Designing a minibinder against a Clostridium aspartyl protease

The target is an aspartyl protease from Clostridium, with this sequence: MNLEYKNGLLFVDMNIGYKGNNVLINNVVVDTGAAHTIINPDSVYELGIKAEADDEFITMYGVGGEHYSYRKNINSVNIGRNCLEDVNIDFGLIDEEGHINGLLVLDVLLKLGVTINLKELKLYSS

The starting binder is: MKARIVERDGKTYYYLYEDNGNVREVNAYEAFYYIMKSQIEEMALRPEKPEKAKRKLRKLKRAFGQ

Predicted starting complex, target first:
Amino acid sequence: MNLEYKNGLLFVDMNIGYKGNNVLINNVVVDTGAAHTIINPDSVYELGIKAEADDEFITMYGVGGEHYSYRKNINSVNIGRNCLEDVNIDFGLIDEEGHINGLLVLDVLLKLGVTINLKELKLYSS
Amino acid sequence: MKARIVERDGKTYYYLYEDNGNVREVNAYEAFYYIMKSQIEEMALRPEKPEKAKRKLRKLKRAFGQ
């Protein structure tokens, strides 16, 4: 899987499967410093993933202040050929400039068991 | 309208402060909608483009089914 380095960030494509449908999300940042993987809801609009009253709602505290999200159990996440099933993903409004559609974080990366090669800008299966 | 999240004795409570001065307890869904809405509306007060705030409000409404 190729990574794209632009604007000081590493970007990857991420596939999300939910209730029998899939969407490919581009411009997901690999961010090992964030707490949980989070996706902009508009990137998955076609999947019908919405906040619901019985969802878990999360407040995250960070450098830019407080950030608010809702958590869903997602049927599948794919990064290239690396697949994870039944994974919790947060959804919240990120990136006011519209250049970032999500953050791929250690919670998912560790479960996938991938290697990130910064010299080659590639993400591999271990 | 303005929401508050209050943590007390290991429990989380959600309140909505209405424009008429009334305060009522609400669930997390309603509180998070109004907190996120307020954050977007504060961005619209900056010299940056109000169009971004309108776009984010539409996205918030879609995300919550409003």
């Amino acid at each position: 899987m190729n990574l794209e380095y632009k604007n000081g960030l590493l970007f990857v494509d991420m596939n999300i499967g939910y209730k029998g449908n899939n969407v490919l999300i581009n411009n997901v940042v690999v961010d090992t410093g964030a707490a949980h993987t989070i996706i902009n809801p508009d990137s998955v609009y076609e999947l019908g993933i919405k906040a619901e009253a019985d969802d878990e709602f999360i407040t995250m505290y960070g450098v830019g202040g407080e950030h608010y999200s809702y958590r869903k159990n997602i049927n599948s996440v794919n990064i290239g050929r690396n697949c994870l099933e039944d994974v919790n993903i947060d959804f919240g409004l990120i990136d006011e400039e519209g250049h970032i559609n999500g953050l791929l974080v250690l919670d998912v990366l560790l479960k996938l068991g991938v290697t990130i090669n910064l010299k080659e800008l590639k993400l591999y299966s271990s | 309208m303005k929401a508050r999240i209050v943590e007390r004795d290991g429990k989380t409570y959600y309140y909505l402060y209405e424009d008429n001065g009334n305060v009522r307890e609400v669930n997390a869904y309603e509180a998070f909608y109004y907190i996120m809405k307020s954050q977007i509306e504060e961005m619209a007060l900056r010299p940056e483009k109000p169009e971004k705030a309108k776009r984010k409000l539409r996205k918030l409404k879609r995300a919550f089914g409003q």

Every structure here is predicted, and every verdict on binding is computed from those models rather than measured.

Does Ala28Val + Ala63Glu give the starting binder better predicted affinity?

Result: No, far poorer. In the starting design, Ala28 in the first helix rests against the target's Phe57, while Ala63 in the second touches target Pro41 and makes a backbone hydrogen bond with target Ala51. The candidate cannot be placed reliably on the target. Larger side chains may crowd these spots, but either replacement could be responsible. The starting design remains the parent, the one the next candidate is built on.

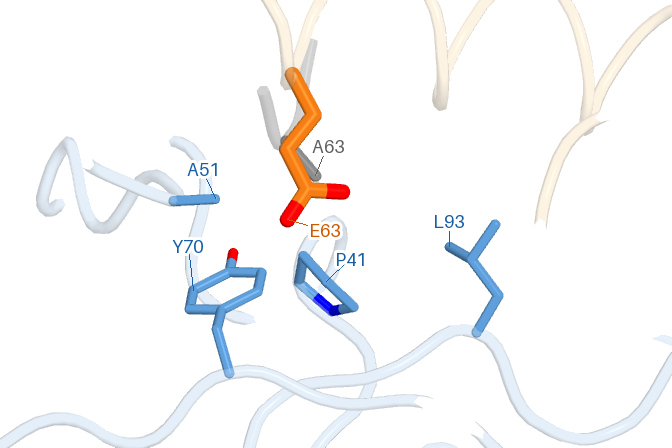
Ala63Glu, overlaid on the parent's pose near target Pro41, Ala51, Tyr70 and Leu93, with the old side chain gray, the new one orange and target residues blue. The close-ups each come from a single predicted structure, whose polar contacts are dashed; the description keeps to bonds found in a majority of the models.

Is Lys59Ile likely to hurt the interaction?

Result: No, it is predicted to help. In the binder's second helix, Lys59 lies against the target's Asp42. Isoleucine keeps that contact and also reaches target Pro41 and Leu93, nonpolar neighbors that probably suit a branched hydrocarbon better than a charged chain. This candidate becomes the parent.

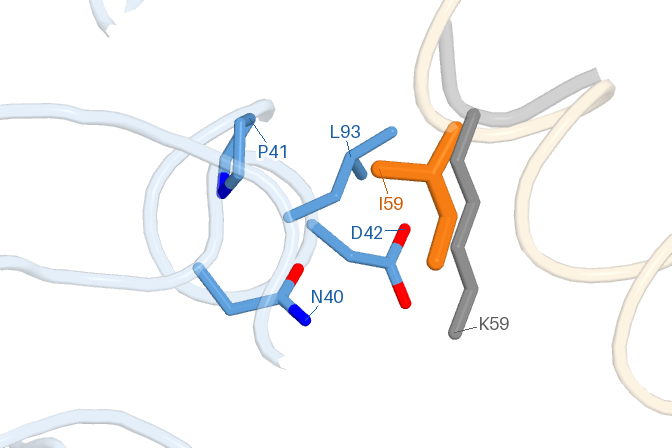
Lys59Ile with target Asn40, Pro41, Asp42 and Leu93.

Good or bad for predicted binding: Lys56Leu?

Result: Good. Lys56, a turn earlier in the same helix, only grazes the target's Leu93, Asp95 and Glu96. Leucine settles against Glu96, and binder Lys52 gains a contact with target Glu97. Even glutamate has a nonpolar stretch, which leucine may cover more steadily than lysine does. The replacement joins Lys59Ile in the parent.

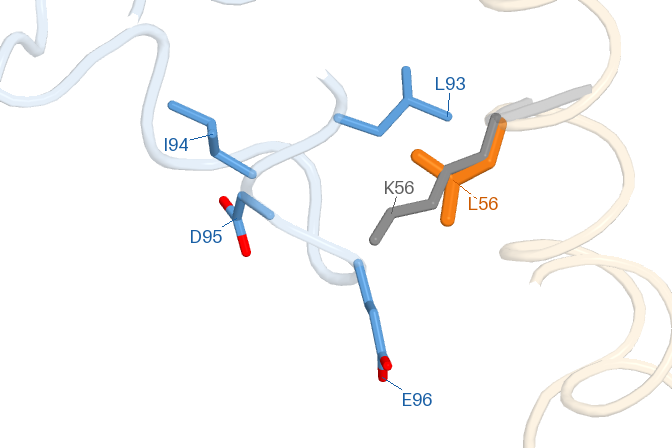
Lys56Leu with target Leu93, Ile94, Asp95 and Glu96.

How does Ala28Arg compare with the parent in modelled affinity?

Result: It falls short. Arginine keeps alanine's contact with the target's Phe57 and adds hydrogen bonds to the backbone of target Asp54 and Asp55. The contacts alone do not explain the decline, though confining a long, charged side chain here may cost more than those bonds repay.

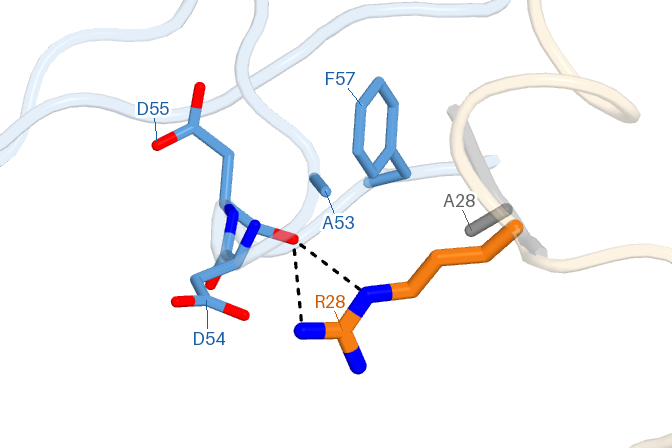
Ala28Arg with target Ala53, Asp54, Asp55 and Phe57.

Does Phe32Leu compromise binding?

Result: Yes, binding is predicted to weaken. From the binder's first helix, Phe32 spans the target's Phe57, Ile58 and Tyr68. Leucine misses Ile58, and binder Lys52, Leu60 and Phe64 lose touch with target Glu96, Leu93 and Tyr70, respectively. A broad ring seems to fill this aromatic patch better.

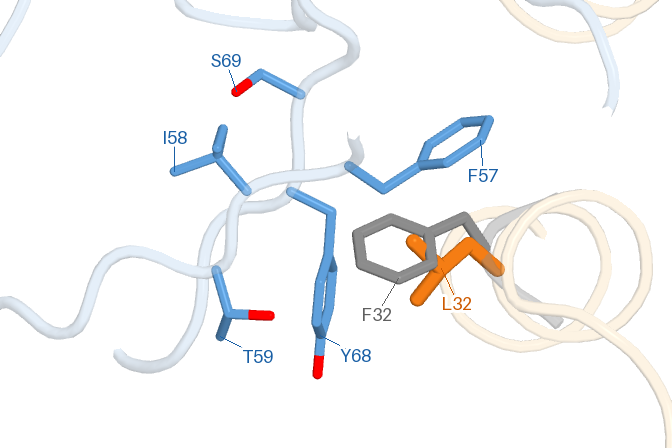
Phe32Leu with target Phe57, Ile58 and Tyr68.

Does Arg62Val undermine the parent's predicted hold on the target?

Result: Yes, it does. Arg62, in the binder's second helix, forms a salt bridge with the target's Asp42 and leans on its Tyr45. Short, uncharged valine does neither and merely brushes target Lys50, which probably explains the setback. Among other shifts, binder Arg55 takes up a bridge to Asp42, while binder Lys52 and Leu56 let go of target Glu97 and Glu96.

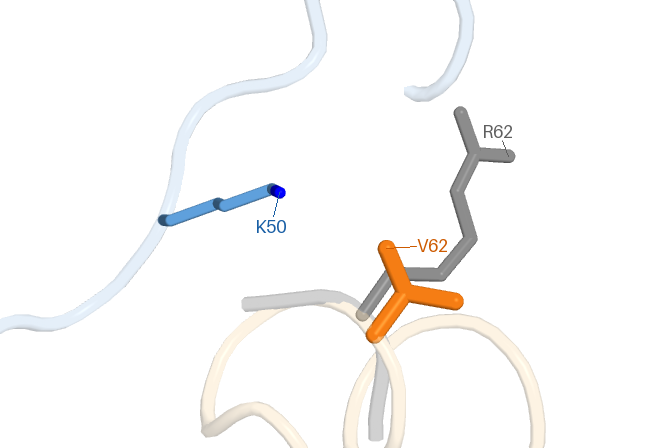
Arg62Val near target Lys50, with the parent overlaid on the candidate's pose.

Does Leu56Ser give better predicted affinity than the parent has?

Result: No, poorer. The binder's Leu56 sits against target Glu96, whereas serine only skims that residue and target Leu93. With both lysine and serine faring worse than leucine, this position appears to prefer some nonpolar bulk.

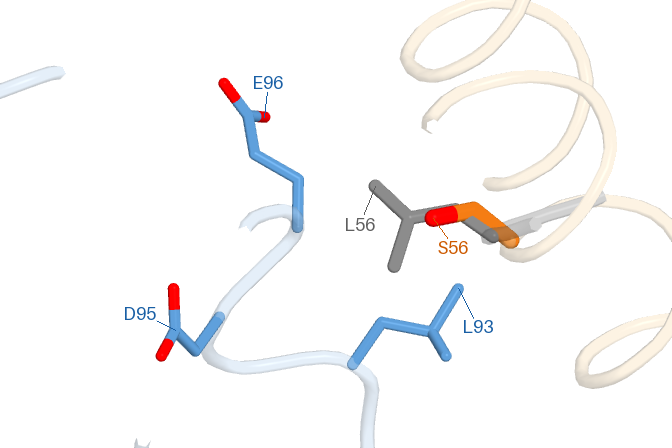
Leu56Ser with target Leu93, Asp95 and Glu96.

Is Arg55Lys + Gly65Asp likely to hurt the interaction?

Result: Yes, it is expected to. Arg55, in the binder's second helix, hydrogen bonds to the backbone of target Glu96, while lysine finds no lasting partner. In the binder's tail, Asp65 makes a salt bridge with target Lys50 that glycine could not. Binder Lys52 gains a contact with target Asp95 but loses one with Glu97, and binder Leu56 parts from target Glu96. The losses may outweigh the new bridge, but the two replacements cannot be judged separately.

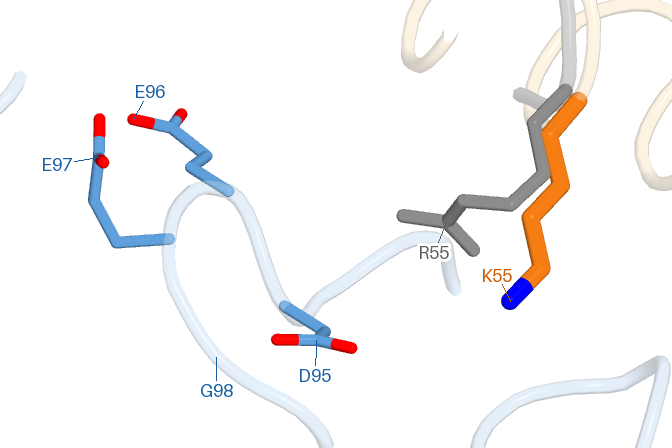
Arg55Lys with target Asp95, Glu96, Glu97 and Gly98.

Good or bad for predicted binding: Ile5Tyr + Met36Val?

Result: Bad. Ile5, in the binder's first strand, hardly reaches target Thr59 and Tyr68, and tyrosine there gains a hydrogen bond to target Glu66. Met36, in the first helix, touches target Tyr68 and Leu93, but valine reaches only Tyr68. Binder Leu60 also loses Leu93, and binder Lys52 loses a contact with target Glu96. Uncovering Leu93 is a plausible cause, although neither replacement is tested alone.

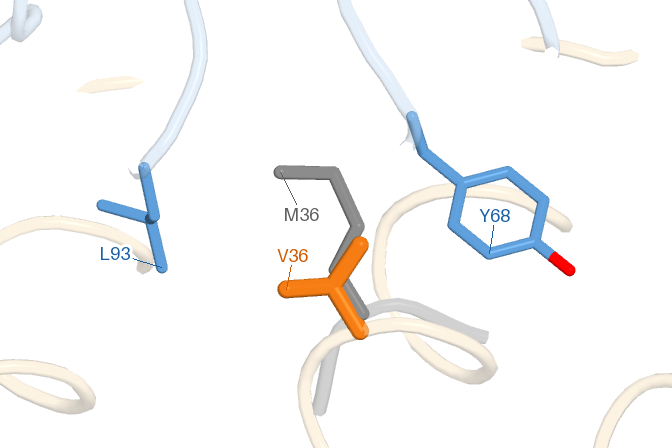
Met36Val with target Tyr68 and Leu93.

How does Ala63Trp compare with the parent in computed affinity?

Result: It falls far short. Like alanine, tryptophan touches the target's Pro41 and Tyr70 and keeps the backbone hydrogen bond with its Ala51. Farther away, binder Gln39 loses its hydrogen bond to the backbone of target Glu66, and binder Met36 trades target Leu93 for Ser69. The bulky ring may shift how the binder sits, at a cost that gains such as a bridge from binder Arg55 to target Asp42 do not cover.

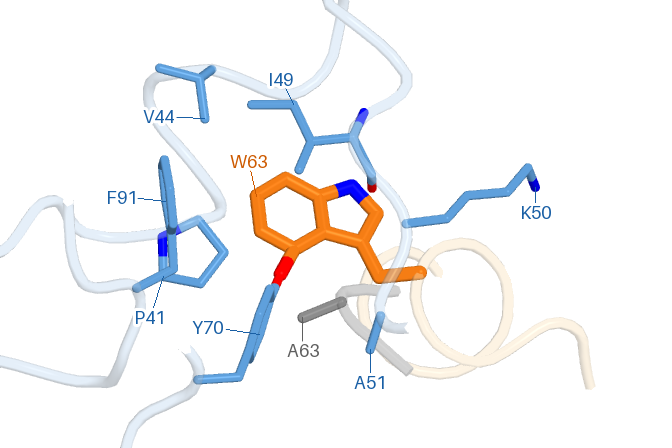
Ala63Trp with target Pro41, Val44, Ile49, Ala51, Tyr70 and Phe91.

Does Ala28Phe + Arg55Lys compromise binding?

Result: Yes, predicted binding suffers badly. The parent's Ala28 meets target Phe57, and its Arg55 bonds to the backbone of target Glu96. The candidate has no trustworthy pose from which to read new contacts. Crowding at binder position 28 would fit the earlier results, but Arg55Lys may contribute.

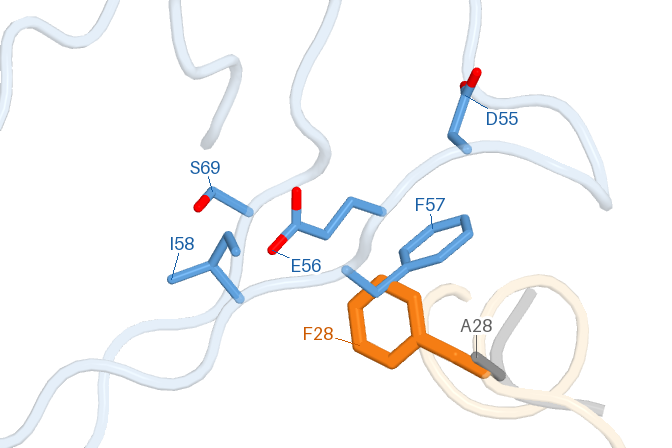
Ala28Phe, overlaid on the parent's pose near target Asp55, Glu56, Phe57 and Ile58.

Does Pro47Glu + Gly65Asp undermine what the parent does well?

Result: No, it builds on it, with stronger predicted binding. At the end of the binder's first helix, neither Pro47 nor Glu47 keeps contact with the target. Binder Asp65, unlike glycine, again pairs with target Lys50. Binder Lys52 gains a salt bridge to target Asp95, though it and Leu56 lose contacts with target Glu96. The charge pairs may help, and glutamate may suit the helix better than proline, but neither replacement can claim the gain alone. Both enter the parent.

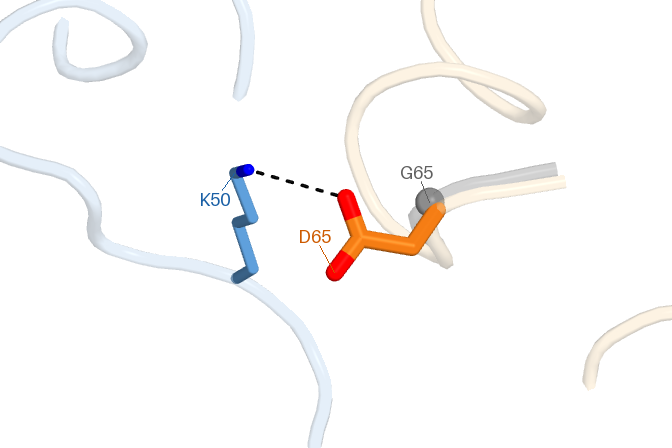
Gly65Asp with target Lys50.

Does Glu7Asp + Ala28Met give better predicted affinity than this new parent has?

Result: No, poorer. Glu7, in the binder's first strand, grazes target Tyr61, and the shorter aspartate makes no lasting contact. Met28 touches target Phe57 as alanine does, while binder Ile5 slips off target Tyr68. Extra bulk at position 28 is again a suspect, though it is not isolated here.

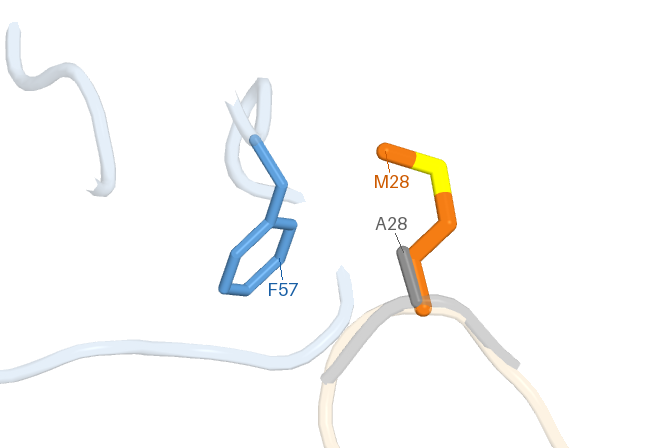
Ala28Met with target Phe57.

Is Glu7Asp + Ile35Lys likely to hurt the interaction?

Result: No, the predicted interaction stays about the same. Binder residue 7 brushes target Tyr61 in either form. In the first helix, Lys35 lies against target Tyr68 as isoleucine does, presumably using its hydrocarbon stem. Binder Lys52 loses its bridge to target Asp95, and binder Ile59 its contact with target Pro41, at little net cost. This points toward methionine as the previous candidate's problem. The parent is unchanged.

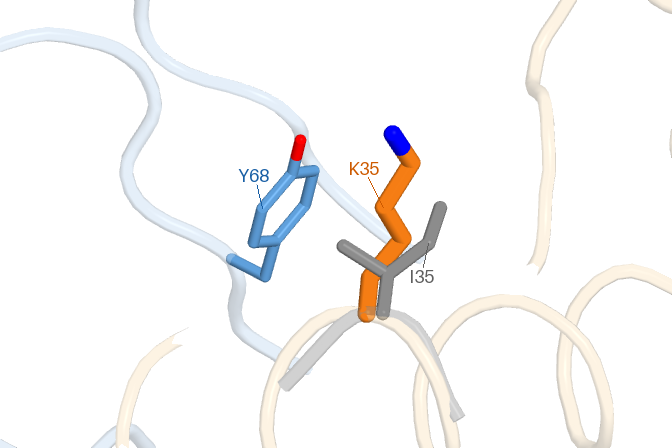
Ile35Lys with target Tyr68.

Good or bad for predicted binding: Phe32Leu on the current parent?

Result: Bad. Leucine again keeps the target's Phe57 and Tyr68 but gives up its Ile58, and binder Phe64 again loses target Tyr70. Seeing this in two backgrounds strengthens the inference that the ring both fills its own site and helps seat other residues.

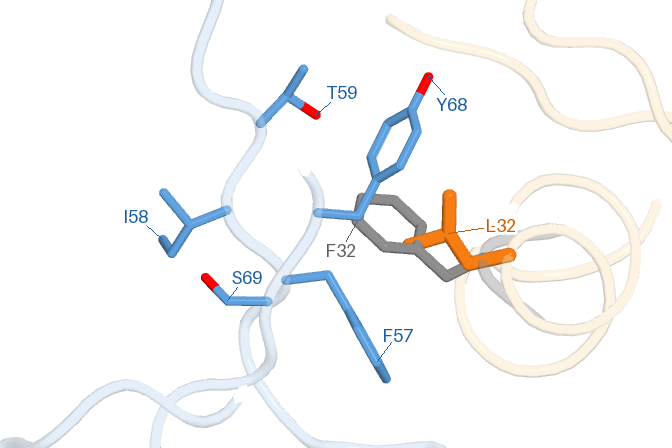
Phe32Leu with target Phe57, Ile58, Thr59, Tyr68 and Ser69.

How does Arg55Glu compare with the parent in modelled affinity?

Result: It matches the parent closely. Binder Arg55 now forms a salt bridge with target Glu96. Glutamate gives that up and brings a like charge near target Asp42, and binder Ile5 loses target Tyr68. These contacts would suggest a penalty, so they leave the tie unexplained. The replacement is not kept.

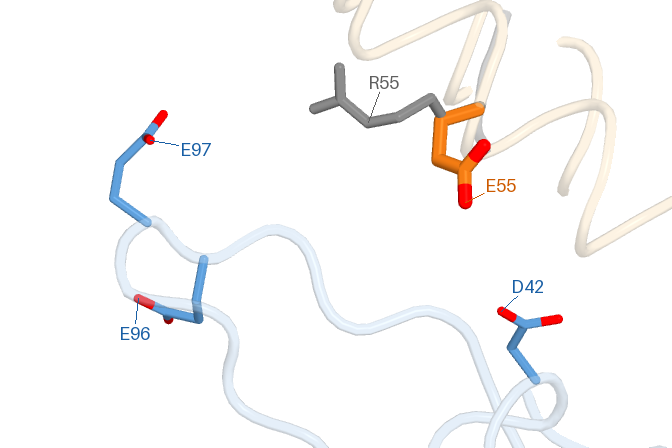
Arg55Glu with target Asp42, Glu96 and Glu97.

The best design carries Pro47Glu + Lys56Leu + Lys59Ile + Gly65Asp. Its interface is modelled with confidence, and it is predicted to bind far better than the starting design.

Its sequence is: MKARIVERDGKTYYYLYEDNGNVREVNAYEAFYYIMKSQIEEMALREEKPEKAKRLLRILKRAFDQ

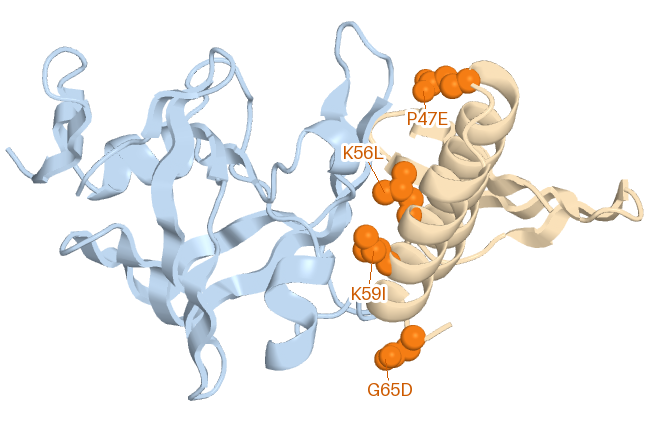
The final complex, with the target pale blue, the binder pale orange and the side chains of Pro47Glu, Lys56Leu, Lys59Ile and Gly65Asp as orange spheres.

The predictions favor a binder that covers the target's Phe57, Tyr68, Tyr70, Pro41 and Leu93 with well-fitted nonpolar side chains. On the binder, that means an aromatic ring at 32 and a branched hydrophobic residue at 59, supported by Tyr29, Met36 and Phe64, with leucine preferred nearby at 56. Positions 28 and 63 appear best left as alanine, since every candidate that enlarges either one fares worse.

Around this core, the predictions favor keeping binder Arg62 paired with target Asp42. Binder Gln39 supplies a hydrogen bond to the backbone of target Glu66, and binder Asp65, facing target Lys50, is favored in combination with binder Glu47. Binder positions 7, 35 and 55 tolerate some change. The moves to avoid are adding bulk at the two alanines, shortening the side chains at 32, 56, 62 and possibly 36, and assuming that a new hydrogen bond or salt bridge guarantees better predicted binding.